Fitting a Small Helical Binder to a Bacterial Lysozyme

A protein surface that mixes aliphatic and aromatic side chains with charged ones poses a chemical problem: a binder must cover the nonpolar atoms closely while leaving polar groups either a partner or access to water. The target here, a lysozyme from Pseudomonadota, presented such a surface, built mostly from helices. All structures and changes in binding were predicted computationally, and none was confirmed by measurement.

The target sequence was: MQNKRNALISLSAAALVAIAWSEGYREHAYDDGIGVQTIGFGTTSGVKAGDKTDPVRALGLLYRDANEMVTQLSRPSCIGDVPVYQHEADAFISLTYNIGASAFCKSTLAKKLKQNPPDYAGACTEILRWNKAGGRALAGLKKRRQQEYELCTYGDNK

The starting binder, of 66 residues, was: NMTAREGLKYMFRIALKIKRRGELNAAAGIEEDDDEDWTDALDVDIPEEEVDERFADFLDLTGLLN

Predicted starting complex, target first:
């Protein structure tokens, strides 16, 4: 376990797999219901109808996409170099992959991280608010948010 | 037919290979691009003892099989 928080830009293997597990895997490109061609673990960039993938390529593209989000989160307009533990970063990256960097960076969660001193416990709690799609609370989103919250707070009561 | 644990470990091993390949490329000054052939990550060897240890830590950290 990491002994101190650092400005963290790196995606862990744990985060990569946790995101993949939560997103689910589709070998063949499909329409996501609103006209966006999607494949693998949720990749949309460059995806065309009829495309086929495999787990290795899908994980690689997820790794690329998640690291692009790390770059966006690291901008001063988002959370900059606010120090975090790796397990906190993993939770924030997993959330961001699901809700998008724009939503994360404008969130109360991000604002709590930018406080002086940062409100880490409050930030982790804010994860739980992201449980709706189309205005409806979804049990699957609630379960995922709870898992991300538990990752964010790993070891806090120990 | 693969158990959830076996499937999760398979994915975790691949994720370790992808990340290790990225670390090796960075150390060598090699940049990865948008057209990257991720199947080359399969050529990275990770000792099974390391996979076992890190996978156990991952399960403890995430609770995904609880």
């Amino acid at each position: 376990m990491q002994n101190k928080r650092n400005a963290l830009i790196s995606l862990s293997a744990a985060a990569l797999v946790a995101i993949a597990w939560s997103e689910g895997y589709r070998e063949h490109a499909y329409d996501d219901g609103i006209g966006v061609q999607t494949i693998g673990f949720g990749t949309t960039s460059g995806v065309k109808a009829g495309d086929k993938t495999d787990p290795v390529r899908a994980l690689g593209l997820l790794y690329r996409d998640a690291n692009e989000m790390v770059t966006q989160l690291s901008r001063p307009s988002c959370i900059g170099d606010v120090p975090v533990y790796q397990h906190e970063a993993d939770a924030f990256i997993s959330l961001t992959y699901n809700i998008g960097a724009s939503a994360f960076c404008k969130s109360t969660l991000a604002k709590k991280l930018k406080q002086n001193p940062p409100d880490y416990a409050g930030a982790c709690t804010e994860i739980l608010r992201w449980n709706k799609a189309g205005g409806r609370a979804l049990a699957g989103l609630k379960k995922r948010r709870q898992q991300e919250y538990e990752l964010c707070t790993y070891g806090d009561n120990k | 037919n693969m158990t959830a644990r076996e499937g999760l470990k398979y994915m975790f091993r691949i994720a370790l290979k992808i990340k290790r390949r990225g670390e090796l490329n960075a150390a060598a000054g090699i940049e990865e691009d948008d057209d990257e052939d991720w199947t080359d990550a399969l050529d990275v060897d990770i000792p099974e003892e390391e996979v076992d240890e890190r996978f156990a830590d991952f399960l403890d950290l995430t609770g995904l099989l609880n």

In the starting model, Met11 in the binder's first helix rested against target Val17 and Ala20. Each variant was made from, and compared with, the best design so far, called the template.

Replacing aspartate 34 with proline was predicted to be highly beneficial for binding. In a binder loop, Asp34 had made no steady contact, whereas the backbone of Pro34 formed a hydrogen bond with target Arg64. Met11 left target Ala20 and now lay against Phe41 and Leu59. Proline restricts backbone motion and may have held the loop in a suitable shape. This variant became the template.

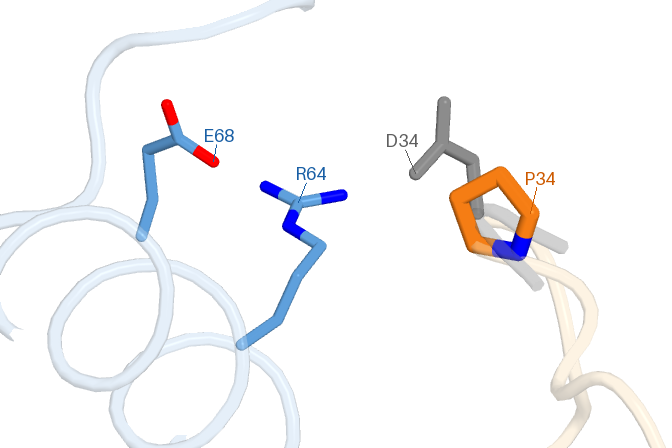
Aspartate 34 to proline is shown near target Arg64 and Glu68, with the old side chain gray, the new one orange and target residues blue. Only one of the repeated predictions is pictured each time, with dashes for its possible hydrogen bonds; the text follows the consensus of the predictions, so the two can differ.

With methionine 11 changed to tyrosine, computed affinity moved sharply downward. Methionine had fitted against target Phe41 and Leu59, but the variant could not be placed reliably. A rigid ring with a polar tip probably suited this nonpolar patch less well than a flexible chain.

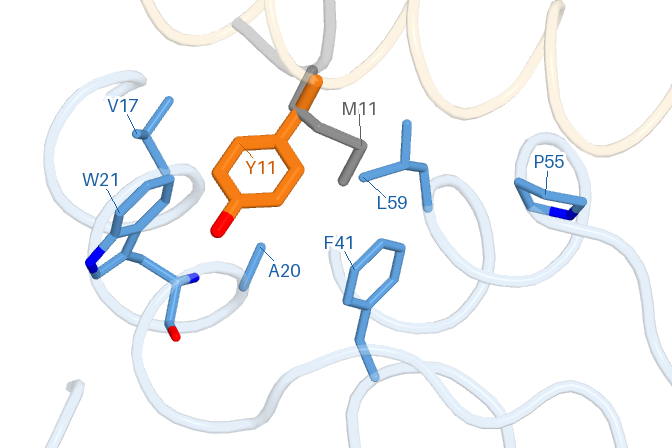
Methionine 11 to tyrosine is shown with target Val17, Ala20, Trp21, Phe41 and Leu59.

The binder with isoleucine 18 changed to asparagine was predicted to underperform the template by a wide margin. Ile18, in the first helix, had touched target Leu59 and Tyr63, and no dependable arrangement emerged without it. Burying an amide between those side chains would likely cost hydrogen bonds to water.

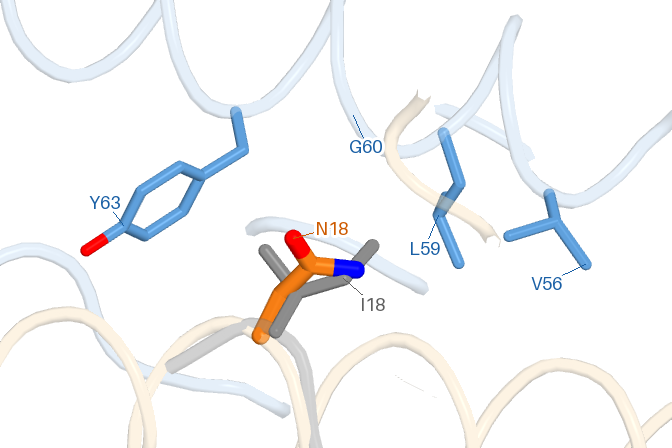
Isoleucine 18 to asparagine is overlaid on the template's pose, near target Val56, Leu59, Gly60 and Tyr63.

Methionine 11 to tryptophan was evaluated next, and this binder was expected to bind far more weakly than the template. The indole reached target Val17, Ala20 and Trp21 as well as Phe41 and Leu59, but the binder sat differently. Its bulk may have forced a poorer overall fit despite the added contacts.

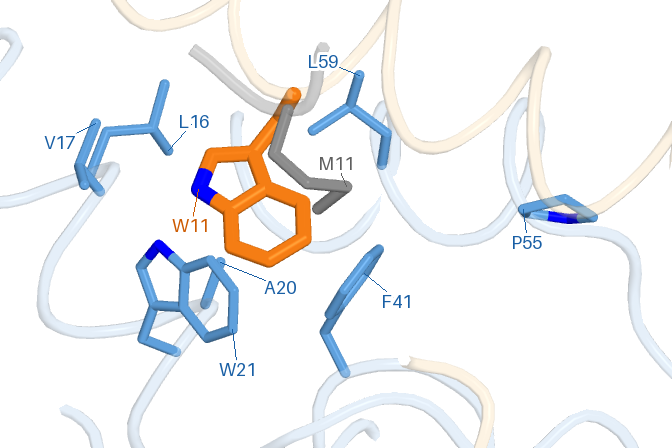
Methionine 11 to tryptophan is shown with target Val17, Ala20, Trp21, Phe41 and Leu59.

After phenylalanine 58 was changed to isoleucine, modelled affinity stood far below that of the template. From the third helix, Phe58 had spanned target Ala14 and Val17; isoleucine reached only Ala14. The hydrogen bond from binder Asp60 to target Tyr154 also disappeared. New contacts along the first helix apparently did not compensate.

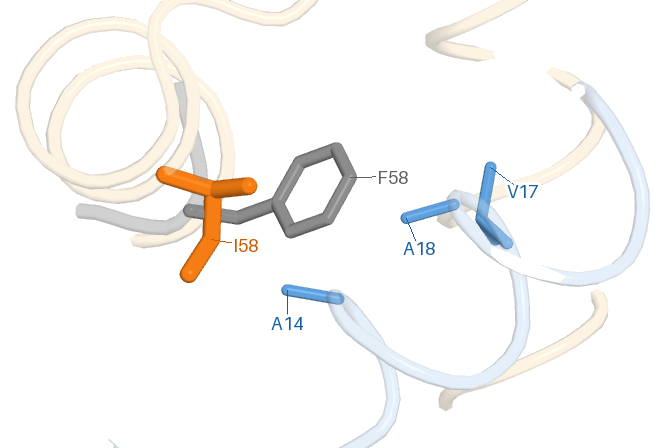
Phenylalanine 58 to isoleucine is shown with target Ala14, Val17 and Ala18.

The predicted outcome of tyrosine 10 to glutamine together with methionine 11 to valine was a large loss. Tyr10 had only grazed target Val56, while Met11 had lain against Phe41 and Leu59, and the variant's placement was uncertain. Valine may have been too short, although the two replacements were not separated.

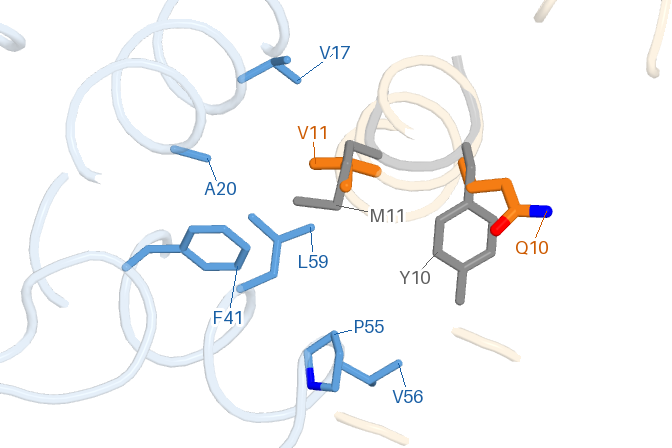
Tyrosine 10 to glutamine and methionine 11 to valine are shown with target Val17, Phe41, Val56 and Leu59.

For binding to the target, phenylalanine 12 to isoleucine was computed to be very harmful. The ring had covered target Ala13 and Val17, and isoleucine kept only Val17. Although some contacts formed elsewhere, binder Trp38 lost target Tyr63 and binder Leu64 lost target Trp21. The broad ring may have helped seat the whole interface.

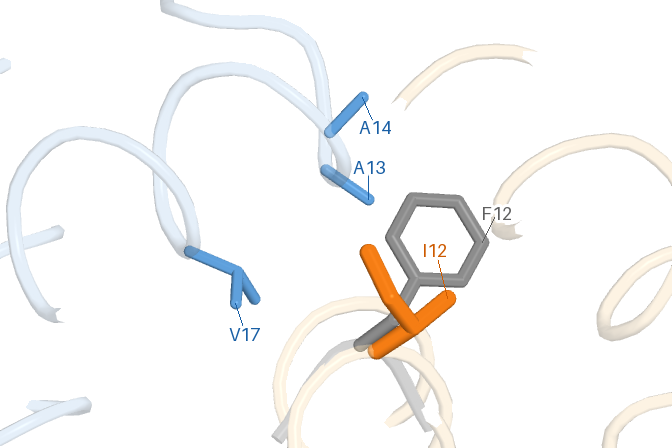
Phenylalanine 12 to isoleucine is shown with target Ala13, Ala14 and Val17.

When lysine 19 was changed to tyrosine, predicted affinity fell steeply. Lysine had touched target Leu11 and Ser12 and hydrogen-bonded to the Leu11 backbone. Tyrosine kept these interactions, added a bond to the Ser12 backbone and reached target Ala13, Leu16 and Tyr63. However, binder Phe12 and Leu16 lost target Ala13, and binder Ala15 lost target Leu16, suggesting that the ring displaced its neighbors.

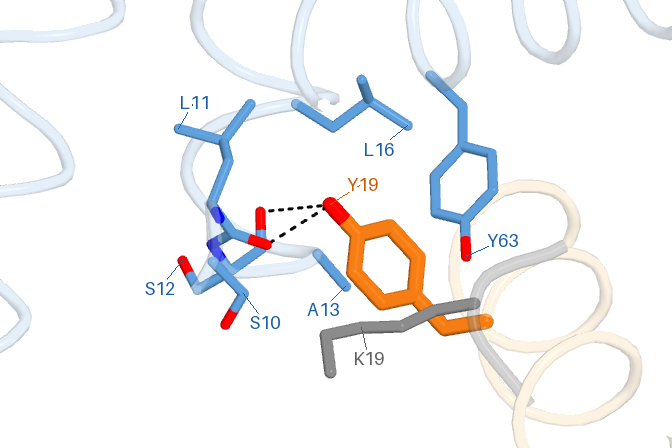
Lysine 19 to tyrosine is shown with target Leu11, Ser12, Ala13, Leu16 and Tyr63.

The binder combining leucine 16 to tyrosine with leucine 64 to glutamine fell far short of the template in predicted binding. These leucines had met target Ala13 and Trp21, respectively, and the variant had no reliable pose. Crowding at the first site or added polarity at the second could have been responsible.

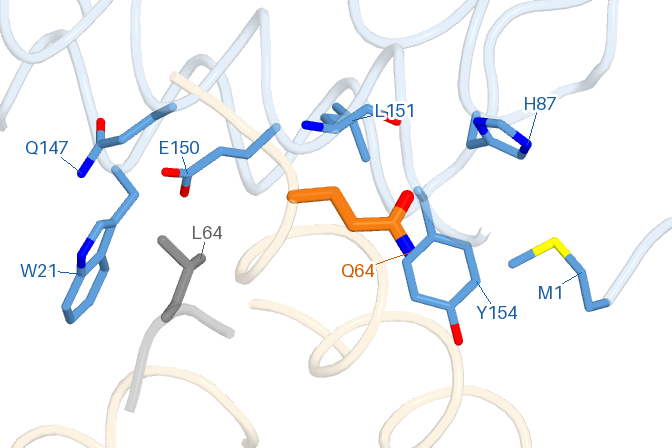
Leucine 64 to glutamine is overlaid on the template's pose, near target Trp21, His87, Gln147, Leu151 and Tyr154.

Leucine 42 to tyrosine and aspartate 60 to leucine were evaluated together, and modelled binding was much weaker than the template's. The binder adopted a different pose. Position 42, in the second helix, exchanged packing against target Val56 for a glancing contact with Trp21. Position 60 lost its hydrogen bond to target Tyr154 and found no steady partner. This pair alone could not show which replacement mattered.

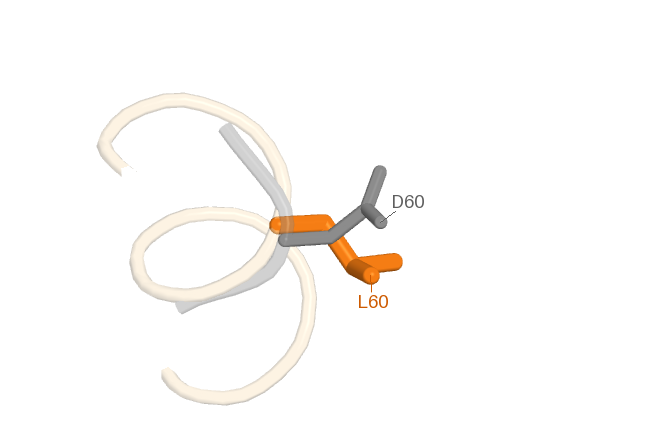
Aspartate 60 to leucine is shown with the old binder overlaid on the new pose and no target residue near enough to draw.

After lysine 19 to isoleucine and asparagine 25 to arginine, predicted affinity stood above that of the template. Ile19 gave up the hydrogen bond to target Leu11 but lay against Ser12, Ala13 and Tyr63, while binder Trp38 gained target Arg57. Neither residue at position 25 made steady contact. Nonpolar packing at position 19 was thus a plausible cause, though it was not isolated. Both replacements were carried into the new template.

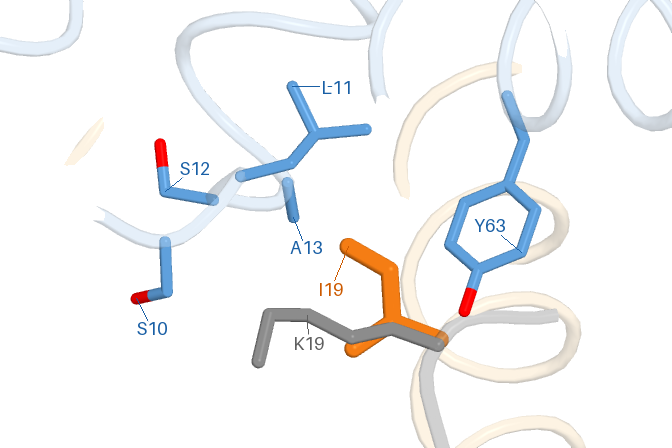
Lysine 19 to isoleucine is shown with target Leu11, Ser12, Ala13 and Tyr63.

The computed outcome of leucine 64 to isoleucine was essentially no change in binding. This loop residue still met target Trp21 and also reached Ala18, so either isomer seemed able to cover the indole. The template kept leucine.

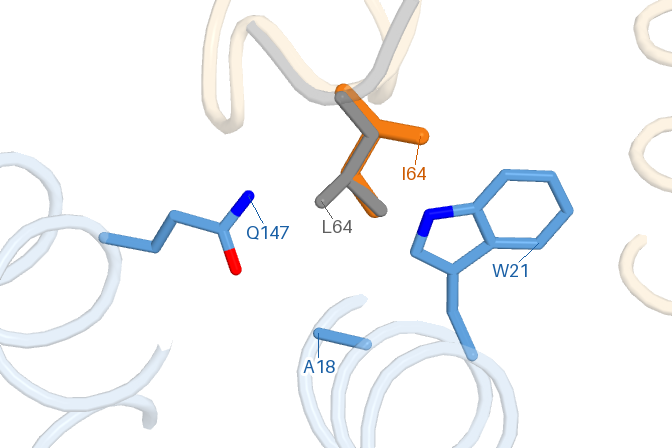
Leucine 64 to isoleucine is shown with target Ala18, Trp21 and Gln147.

Aspartate 60 to leucine, now made alone, was predicted to be inconsequential for binding. The hydrogen bond to target Tyr154 gave way to a faint contact, and binder Met11 lost the contact it had by then made with target Trp21. The bond appeared dispensable, which cast suspicion on Tyr42 in the earlier pair, although the template had since changed. Aspartate was retained.

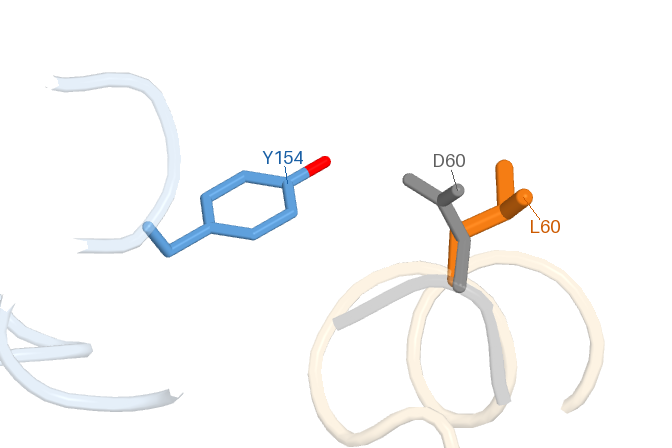
Aspartate 60 to leucine is shown with target Tyr154.

With phenylalanine 58 changed to leucine, modelled affinity scarcely moved, and the template stayed. Leucine kept target Ala14 but lost Val17, and binder Leu16 lost target Ala13. Isoleucine had also lost Val17, so that contact alone could not explain its poor result. Branching close to the helix backbone, or the different template, may have mattered.

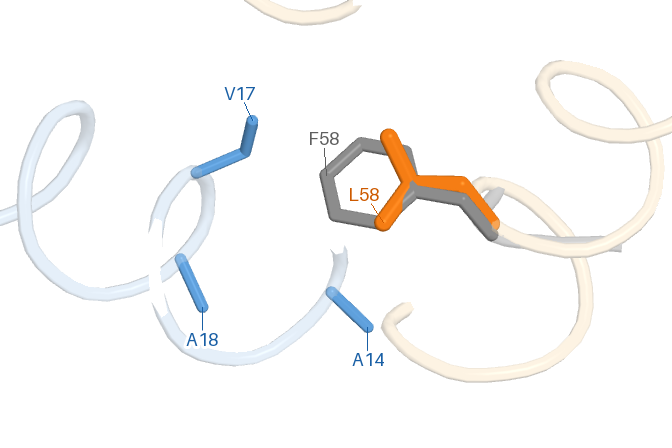
Phenylalanine 58 to leucine is shown with target Ala14, Val17 and Ala18.

The binder combining isoleucine 18 to valine with isoleucine 19 to glutamine was predicted to underperform the template. Val18 retained target Leu59 and Tyr63 and added Gly60. Gln19 restored the hydrogen bond to the target Leu11 backbone but left Ser12. Binder Glu36 gained a backbone hydrogen bond to target Arg57, while binder Trp38 lost that arginine and binder Leu16 lost target Ala13. The polar gains perhaps failed to repay the lost packing, but neither replacement could be blamed alone.

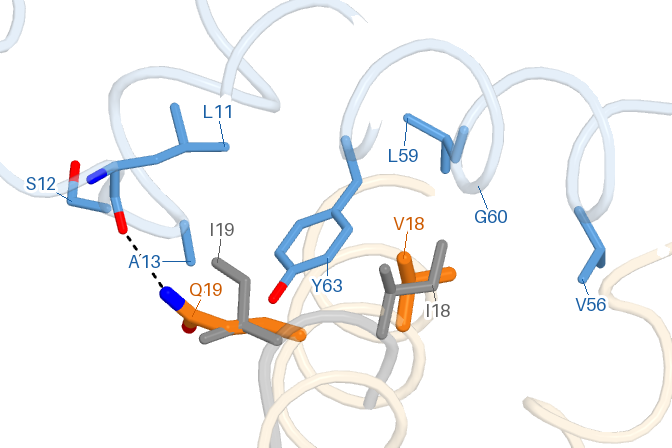
Isoleucine 18 to valine and isoleucine 19 to glutamine are shown with target Leu11, Ser12, Ala13, Leu59, Gly60 and Tyr63.

Isoleucine 19 to methionine gave a binder expected to bind about as strongly as the template. Methionine preserved the contacts with target Ser12, Ala13 and Tyr63 and added target Leu16, with small gains and a loss elsewhere. A flexible nonpolar chain apparently served equally well, and isoleucine was kept.

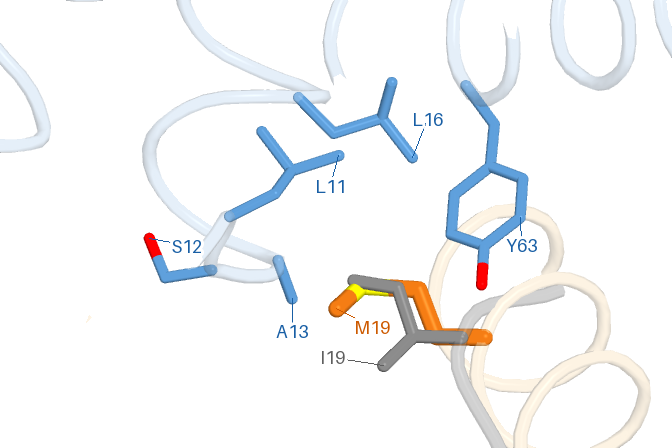
Isoleucine 19 to methionine is shown with target Ser12, Ala13, Leu16 and Tyr63.

The best design therefore carried aspartate 34 to proline, lysine 19 to isoleucine and asparagine 25 to arginine. It ranked far above the start in predicted binding, and its interface was modelled with confidence.

Its sequence was: NMTAREGLKYMFRIALKIIRRGELRAAAGIEEDPDEDWTDALDVDIPEEEVDERFADFLDLTGLLN

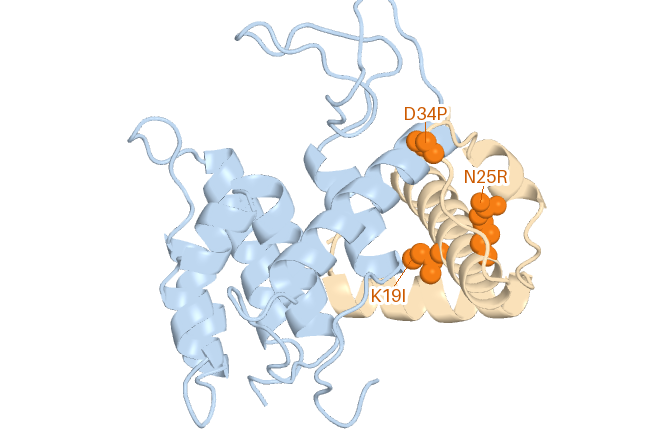
The final complex is shown with the target pale blue, the binder pale orange and side chains differing from the start as orange spheres.

Overall, the predictions favored a closely fitted nonpolar face on the binder's first helix: flexible Met11 against target Val17, Ala20, Trp21 and Phe41; aromatic Phe12 over target Ala13 and Val17; aliphatic Ile18 against target Leu59 and Tyr63; and isoleucine or methionine at position 19. Proline was favored at loop position 34. Binder Trp38 and Leu42 covered the target helix from Val56 to Tyr63, while phenylalanine or leucine served at binder position 58, and leucine or isoleucine at 64. The predictions disfavored large rings at binder position 11, tyrosine at 19, asparagine at 18, and isoleucine at 12 or 58. They generally favored side chains of fitting size and shape over additional contacts or side-chain hydrogen bonds.